# A nanobody at an aspartate loop of holo-[acyl-carrier-protein] synthase

An aspartate sits in a loop of holo-[acyl-carrier-protein] synthase from Bacillales, a negative charge flanked by a valine and a phenylalanine. This mix of charged and greasy surface is the target for a series of nanobody candidates. Every structure and outcome here reflects how a structure prediction model sees the interface, and none is a laboratory measurement.

Target sequence: MIVGIGIDLVEMQRIKEMIEKQPKFLDRILTENEMTVFHSLSKKRQVEFLAGRFAAKEACSKAFGTGIGKEISFQDIEILNDEKGKPILKVDFPYIAHISITHTEHYAAAQVVFEEIR

Starting nanobody: QVQLVESGGGMVQPGGSLRLSCAASGFTFRHYSMSWVRRAPGKGPEWVSTIYTVVNAKSYADSVKGRFTISRDNAKNTLYLQMNSLKPEDTALYYCTAEPSPARRKNGIETVYWGQGTQVTVSS

Predicted complex (target, then binder):
Amino acid sequence: MIVGIGIDLVEMQRIKEMIEKQPKFLDRILTENEMTVFHSLSKKRQVEFLAGRFAAKEACSKAFGTGIGKEISFQDIEILNDEKGKPILKVDFPYIAHISITHTEHYAAAQVVFEEIR
Amino acid sequence: QVQLVESGGGMVQPGGSLRLSCAASGFTFRHYSMSWVRRAPGKGPEWVSTIYTVVNAKSYADSVKGRFTISRDNAKNTLYLQMNSLKPEDTALYYCTAEPSPARRKNGIETVYWGQGTQVTVSS
Repeated sequence: MIVGIGIDLVEMQRIKEMIEKQPKFLDRILTENEMTVFHSLSKKRQVEFLAGRFAAKEACSKAFGTGIGKEISFQDIEILNDEKGKPILKVDFPYIAHISITHTEHYAAAQVVFEEIR
Repeated sequence: QVQLVESGGGMVQPGGSLRLSCAASGFTFRHYSMSWVRRAPGKGPEWVSTIYTVVNAKSYADSVKGRFTISRDNAKNTLYLQMNSLKPEDTALYYCTAEPSPARRKNGIETVYWGQGTQVTVSS
């Protein structure tokens, strides 16, 4: 049974400005493992990666119904790709998470669905 | 070094109640998923309940649903288990366990820490 759905859309320009003007904000959004991946990418792919992860974490918090804040933070959510390149969302709670991330030139979008383990 | 110290066990009659506590130290408590696991005489370990690190999410084994309530106090680094309507089948050594949340694991390290346990005996 599906227990939550969230979607988020973010402007790529906002992410570009964040990387250039607010580098400490990256430390708040990305986990240590995600940051390692981020730094291995070209500048163009860094923007895509951060935009996707930001949208995914916002979508995750919406699927909980809480938003990012006291009950769940950016650091409580990790999205890394498996060996086939599929994004896998990791968060500490008792549901199965499904995630999809996409982008265009101007936007990144992510959708998160939670379902019961049984 | 990590320490988990359970307390609050004892002997109680069927239908009674007990509250278990687990005092934690040596790690960032709010970043760890916390569980109760019990071991009855002659049986292997049985998972009882987990309280997660986000949104106060909780899960219970079917055998204890509606009777047991797990909770945590992150300010006191303490895990609790309120056990009501106790049955002889609940007699066991109850362990507190701690595991880092998935987003806070480094390089796949998944060490599960265990306390020494506290005995609960439910008998007529």

Residues are numbered sequentially along each chain, without an antibody numbering scheme. That aspartate is Asp92, and the starting nanobody meets it with Tyr52 and Thr53 of CDR2 and Ser101 and Pro102 of CDR3. Each candidate is compared with its parent sequence, the best design so far.

## The binding loops around Asp92

Problem: What does S33A/R104H, in CDR1 and CDR3, do?

Solution: Predicted binding is much weaker, so the parent sequence stays. Binder Ser33 only grazes target Asp92, while Arg104 lies against target Gln75 and forms a salt bridge with Asp76. The candidate cannot be placed reliably. A short, mostly neutral histidine probably loses that bridge, though neither mutation is tested alone.

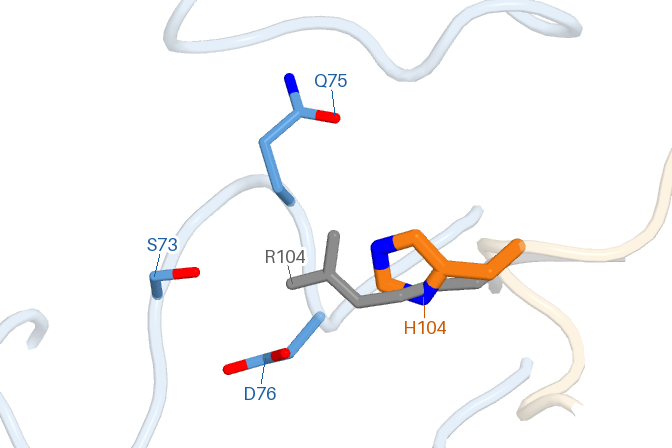
R104H beside target Ser73, Gln75 and Asp76, with the old side chain gray, the new one orange and target residues blue. In every panel, a dashed line is a polar contact in that particular model; only those that persist from model to model count as bonds in the text.

Problem: How does V55A/S101H, in CDR2 and CDR3, fare?

Solution: It is predicted to bind far more weakly and is dropped. Binder Val55 touches target Phe64 and shares a backbone hydrogen bond with Glu71, while Ser101 rests against target Asp92. Alanine may be too small or histidine too bulky, but there is no dependable structure to check.

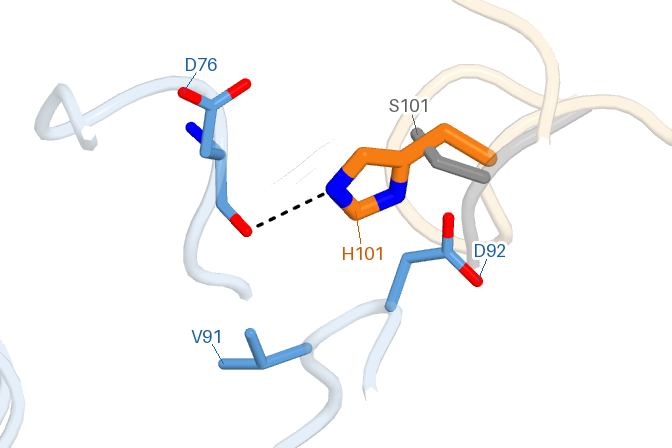
S101H near target Asp76, Val91 and Asp92.

Problem: What about T53H/V55K, both in CDR2?

Solution: This pair is expected to reduce affinity sharply and is discarded. It replaces a threonine hydrogen-bonded to target Asp92 and puts a charge where valine meets the ring of target Phe64. Either could be costly, and the binding geometry is left uncertain.

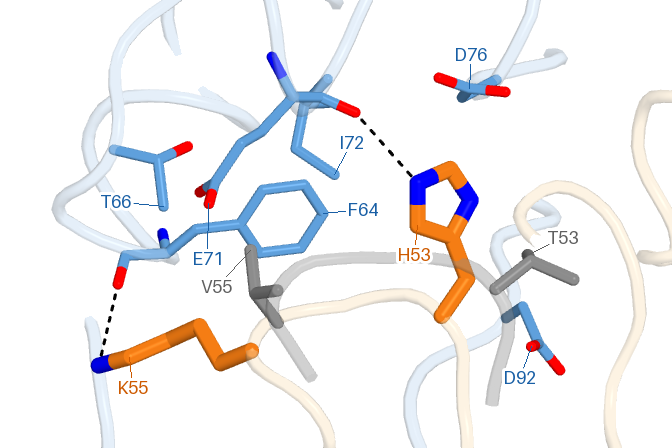
T53H/V55K with target Phe64, Glu71 and Asp92.

Problem: What happens with T53L alone?

Solution: Predicted binding is weaker, so threonine stays. Binder Leu53 retains the backbone hydrogen bond to target Asp92 but has no hydroxyl for the side-chain bond. Its neighbours also shift: Val54 leaves target Asp76 and Val91, and Val55 leaves Phe64. New contacts with target Phe93 apparently do not compensate.

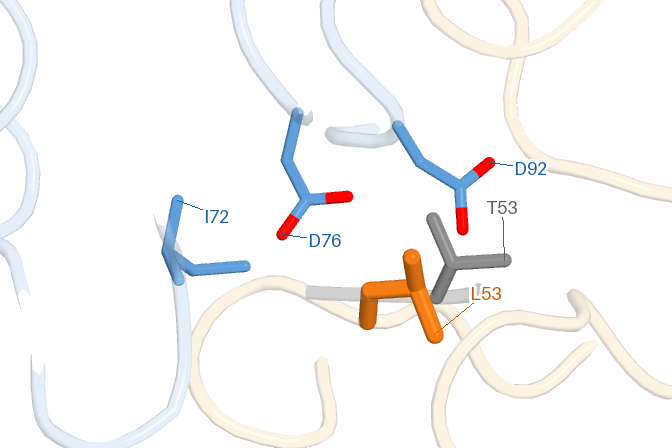
T53L near target Ile72, Asp76 and Asp92.

Problem: How does Y52K/R104Q, in CDR2 and CDR3, compare?

Solution: The candidate is predicted to bind much more weakly and is set aside. Binder Tyr52 spreads over target Asp92, Phe93 and Pro94, a fit that flexible lysine is unlikely to copy. Glutamine lacks the charge to pair with target Asp76. With no trustworthy placement, both explanations remain inferences.

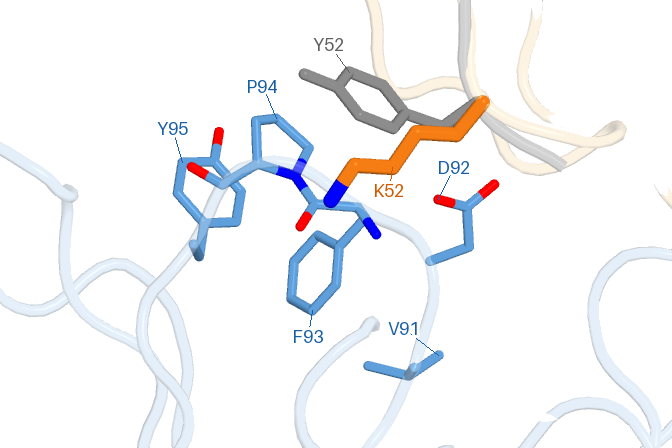
Y52K laid onto the earlier design's pose, near target Asp92, Phe93 and Pro94.

Problem: What does S33T/S101I, a pair of branched side chains, do?

Solution: It is expected to reduce affinity and is not kept. Binder Thr33 gains a hydrogen bond to target Asp92, which Ile101 still touches. Elsewhere, the nanobody loses its backbone bond to Glu71, Val54's contact with Asp76 and Arg104's with Gln75. The added bulk may nudge the loops out of position.

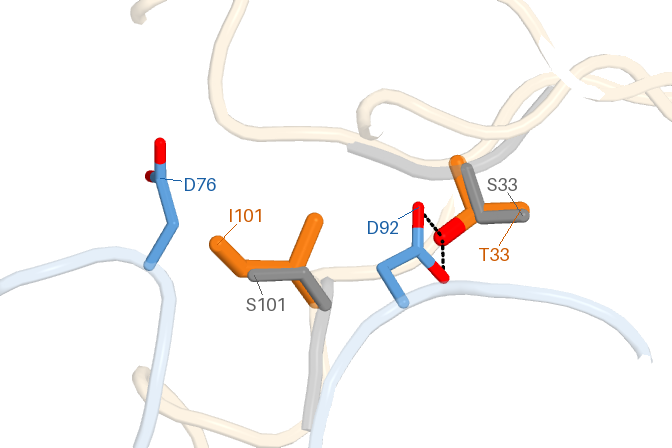
S33T/S101I with target Asp76 and Asp92.

## CDR2 and the Phe64 patch

Problem: How does V55L/S101A fare?

Solution: Predicted binding is stronger, and this becomes the parent sequence. Binder Leu55 leans on target Phe64 and Glu71, though the backbone bond to Glu71 goes, as does Pro102's contact with target Val91. Ala101 keeps serine's contact with target Asp92. Leucine's longer reach may suit the greasy patch, but either mutation could be responsible.

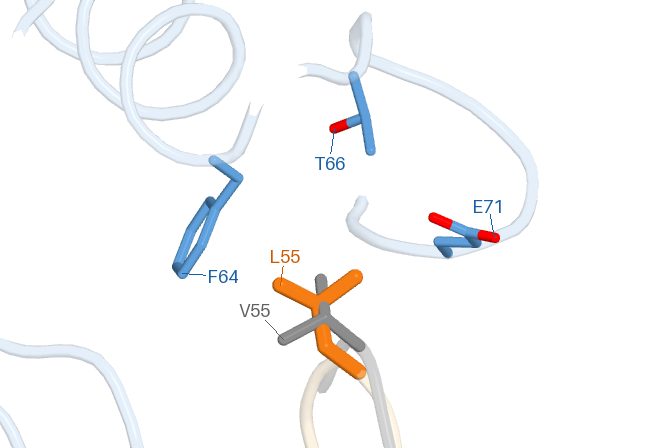
V55L beside target Phe64, Thr66 and Glu71.

Problem: What follows from S33R/L55F, in CDR1 and CDR2?

Solution: This candidate is predicted to bind more tightly, and both mutations carry forward. Where serine hardly reached target Asp92, binder Arg33 forms a salt bridge. Phe55 keeps target Phe64 and trades Glu71 for Thr66, Ile72 and Phe93. Binder Arg105 loses its backbone hydrogen bond to target Asn33. This comparison alone cannot divide the credit.

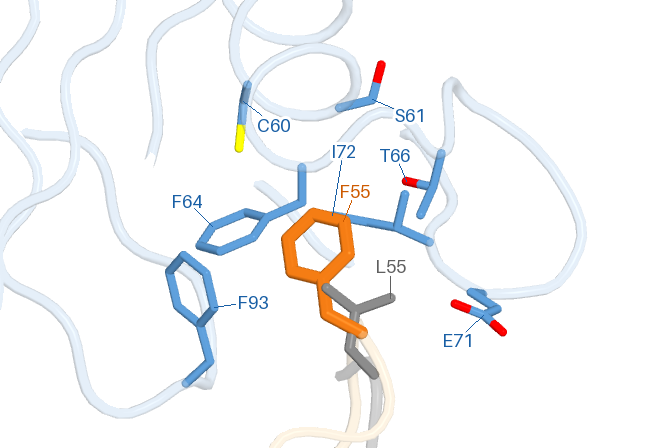
L55F among target Phe64, Thr66, Glu71, Ile72 and Phe93.

Problem: What does F55L do with Arg33 in place?

Solution: The return to leucine is expected to enhance affinity, giving a new parent sequence. Binder Leu55 reaches everything the ring did, plus target Glu71. Next door, Val54 gains contact with target Phe64 and Asp92, including a backbone-to-backbone hydrogen bond with the latter. The smaller side chain seems to let CDR2 settle closer. Only S33R separates this design from the V55L/S101A candidate, so arginine accounts for the predicted gain between them.

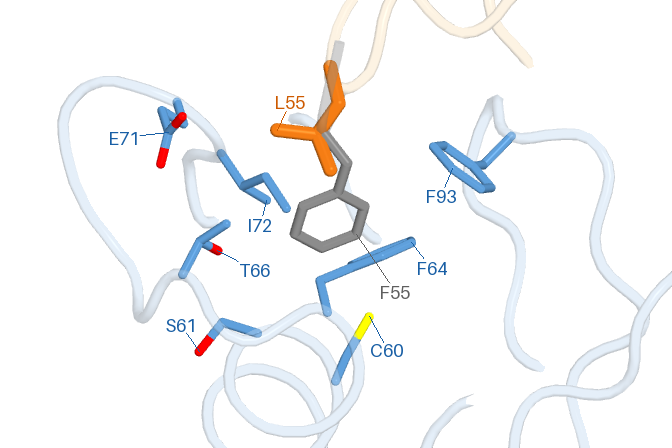
F55L among target Phe64, Thr66, Glu71, Ile72 and Phe93.

Problem: How does V54I, also in CDR2, compare?

Solution: Predicted binding is about the same, and valine stays. Binder Ile54 preserves the backbone bond to target Asp92 and the contacts with Phe64, Ile72, Val91 and Phe93, while also reaching Asp76. There appears to be room for an extra methyl group, but little reward.

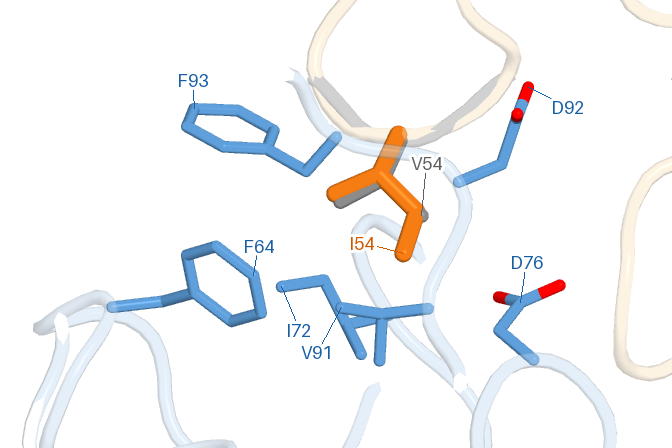
V54I with target Phe64, Ile72, Asp76, Val91, Asp92 and Phe93.

## Facing Asp76 and Asp92

Problem: What does P102R/R104S do in CDR3?

Solution: Predicted binding is far weaker, and the pair is dropped. Binder Pro102 sits against target Lys90 and Asp92, whereas Arg102 touches Glu78 and hydrogen-bonds to the Gln75 backbone. Ser104 makes no lasting contact, so the salt bridge to target Asp76 vanishes, and Val54 loses its backbone bond to Asp92. Keeping the loop's net charge is apparently not enough.

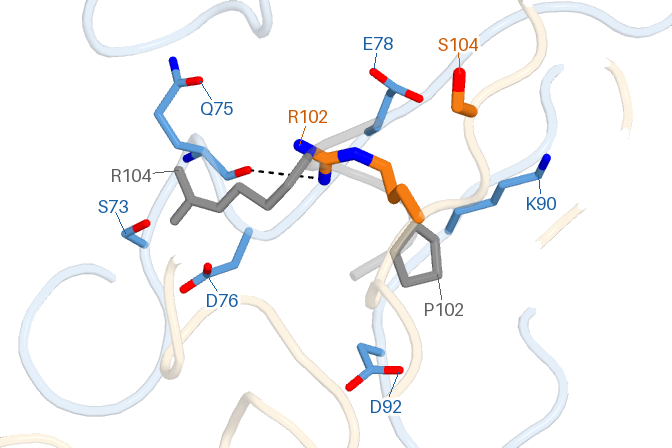
P102R/R104S near target Gln75, Asp76, Glu78, Lys90 and Asp92.

Problem: What is the effect of R33G in CDR1?

Solution: It is expected to reduce affinity greatly, so arginine stays. Glycine has no side chain to bridge to target Asp92 and scarcely meets it. Little else changes, which points to the lost arginine contact as the cause.

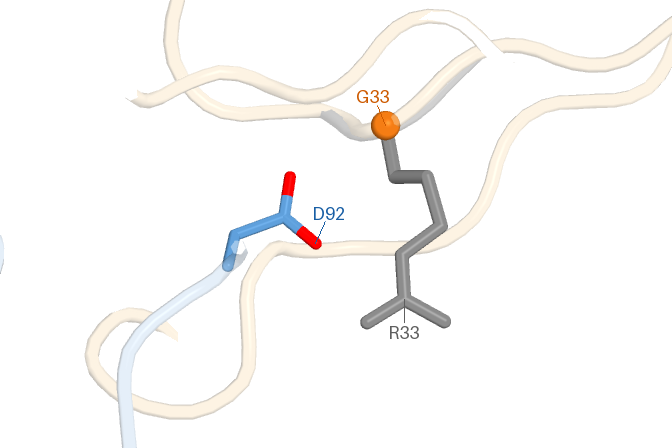
R33G beside target Asp92.

Problem: And H31N/R33G, both in CDR1?

Solution: This candidate is also predicted to bind much more weakly than the parent sequence, which stays. Binder position 31 has no stable target contact as histidine or asparagine. The missing bridge to target Asp92 is again the likely cause.

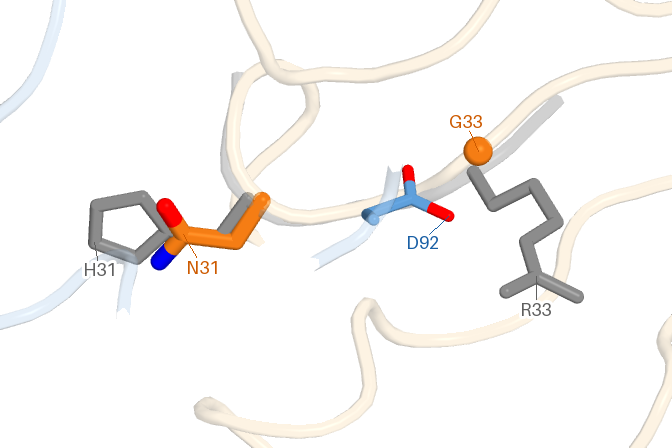
H31N/R33G with target Asp92.

Problem: How does Y32F/R33A fare in the same loop?

Solution: Predicted binding is much weaker, and neither mutation is kept. Neither ring at binder position 32 steadily engages the target, and Ala33 only brushes Asp92. Binder Val54 also loses target Phe64, Ile72 and its backbone bond to Asp92, suggesting that CDR1 changes can unsettle CDR2.

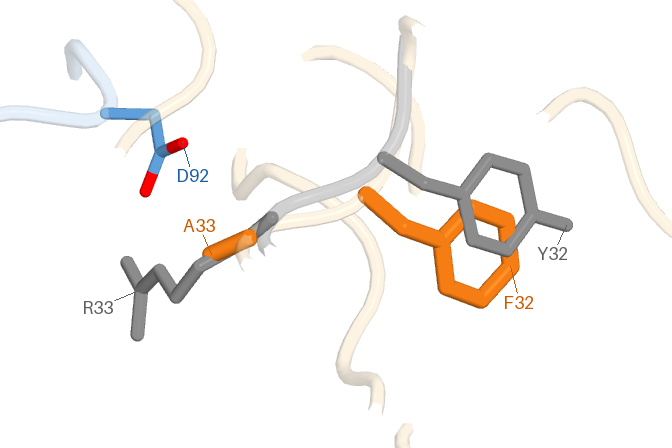
Y32F/R33A with target Asp92.

Problem: What does R104K do in CDR3?

Solution: The candidate is predicted to bind more weakly, so arginine is retained. Lysine keeps the charge but bonds to the backbone of target Gln75 instead of pairing with Asp76. Binder Val54 and Leu55 lose some packing too. Arginine's longer reach and broad guanidinium group probably fit this aspartate better.

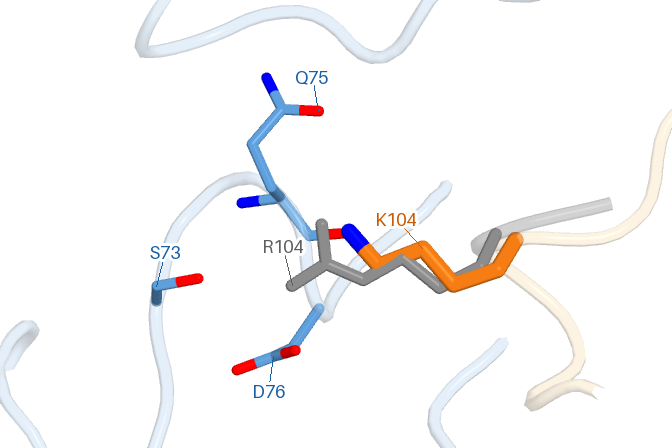
R104K beside target Ser73, Gln75 and Asp76.

Problem: What comes of H31N/R33A in CDR1?

Solution: A large drop in affinity is expected, and the parent sequence stands. Binder Asn31, like histidine, finds no steady partner, while alanine gives up the salt bridge to target Asp92. Other contacts hold, again implicating the loss of Arg33.

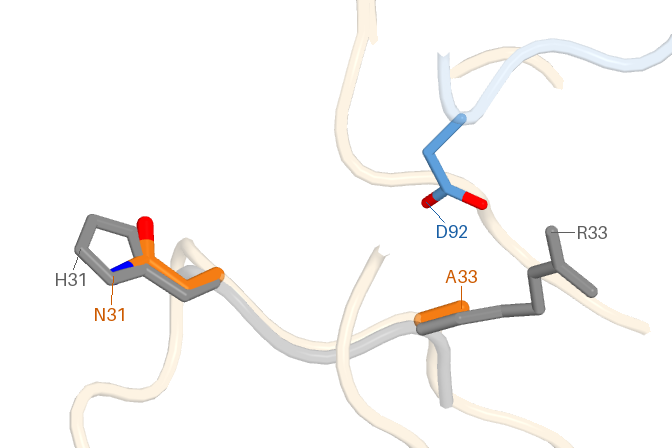
H31N/R33A with target Asp92.

## The target's rim at Pro94 and Asn33

Problem: How does Y52W/S59W, in CDR2, compare?

Solution: Predicted binding is weaker, and the pair is set aside. Binder Trp52 covers target Asp92, Phe93 and Pro94 as tyrosine does, and Trp59 rests on Pro94, which serine only skims. The contacts do not explain the decline.

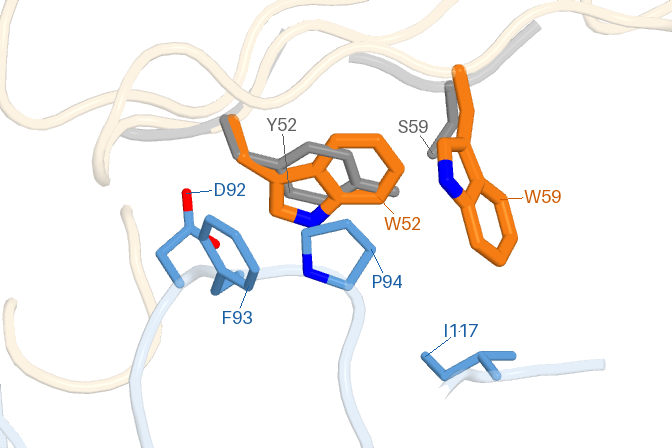
Y52W/S59W near target Asp92, Phe93, Pro94 and Ile117.

Problem: What does R33Y/N107Q, in CDR1 and CDR3, do?

Solution: It is expected to reduce affinity steeply and is not kept. Binder Tyr33 touches target Asp92 but offers no positive charge. Gln107 loses the backbone hydrogen bond that Asn107 makes to target Asn33, and binder Val54 slips off Phe64, Ile72 and Val91. Bulk seems a poor substitute for charge at position 33, though both mutations may contribute.

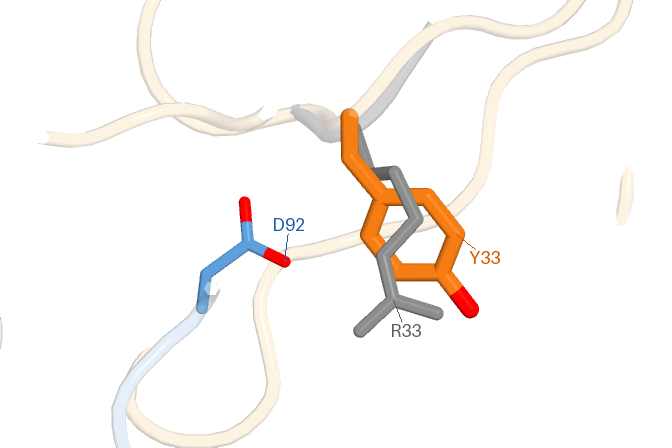
R33Y beside target Asp92.

## The whole interface

The best design carries S33R/V55L/S101A and is predicted to bind far more tightly than the start.

Final nanobody: QVQLVESGGGMVQPGGSLRLSCAASGFTFRHYRMSWVRRAPGKGPEWVSTIYTVLNAKSYADSVKGRFTISRDNAKNTLYLQMNSLKPEDTALYYCTAEPAPARRKNGIETVYWGQGTQVTVSS

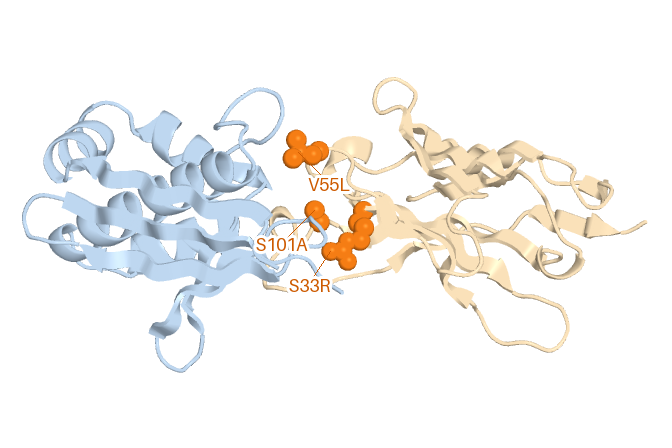
The final complex, with the target pale blue, the binder pale orange and the side chains that differ from the start as orange spheres.

The predictions favor an arginine for each of the site's aspartates: binder Arg33 for target Asp92, and binder Arg104 for target Asp76. In CDR2 they favor tyrosine at 52, threonine's hydroxyl at 53, valine or isoleucine at 54, and leucine over phenylalanine at 55, where the loop meets target Phe64, Ile72 and Phe93. A small residue at binder position 101 and proline at 102 also fit, though that evidence comes only from paired mutations.

They disfavor replacing either arginine, even with lysine at 104, and enlarging binder positions 53 or 101. Extra contact alone is no guide to predicted affinity: this site appears to prefer well-placed positive charges beside moderately sized hydrophobic side chains.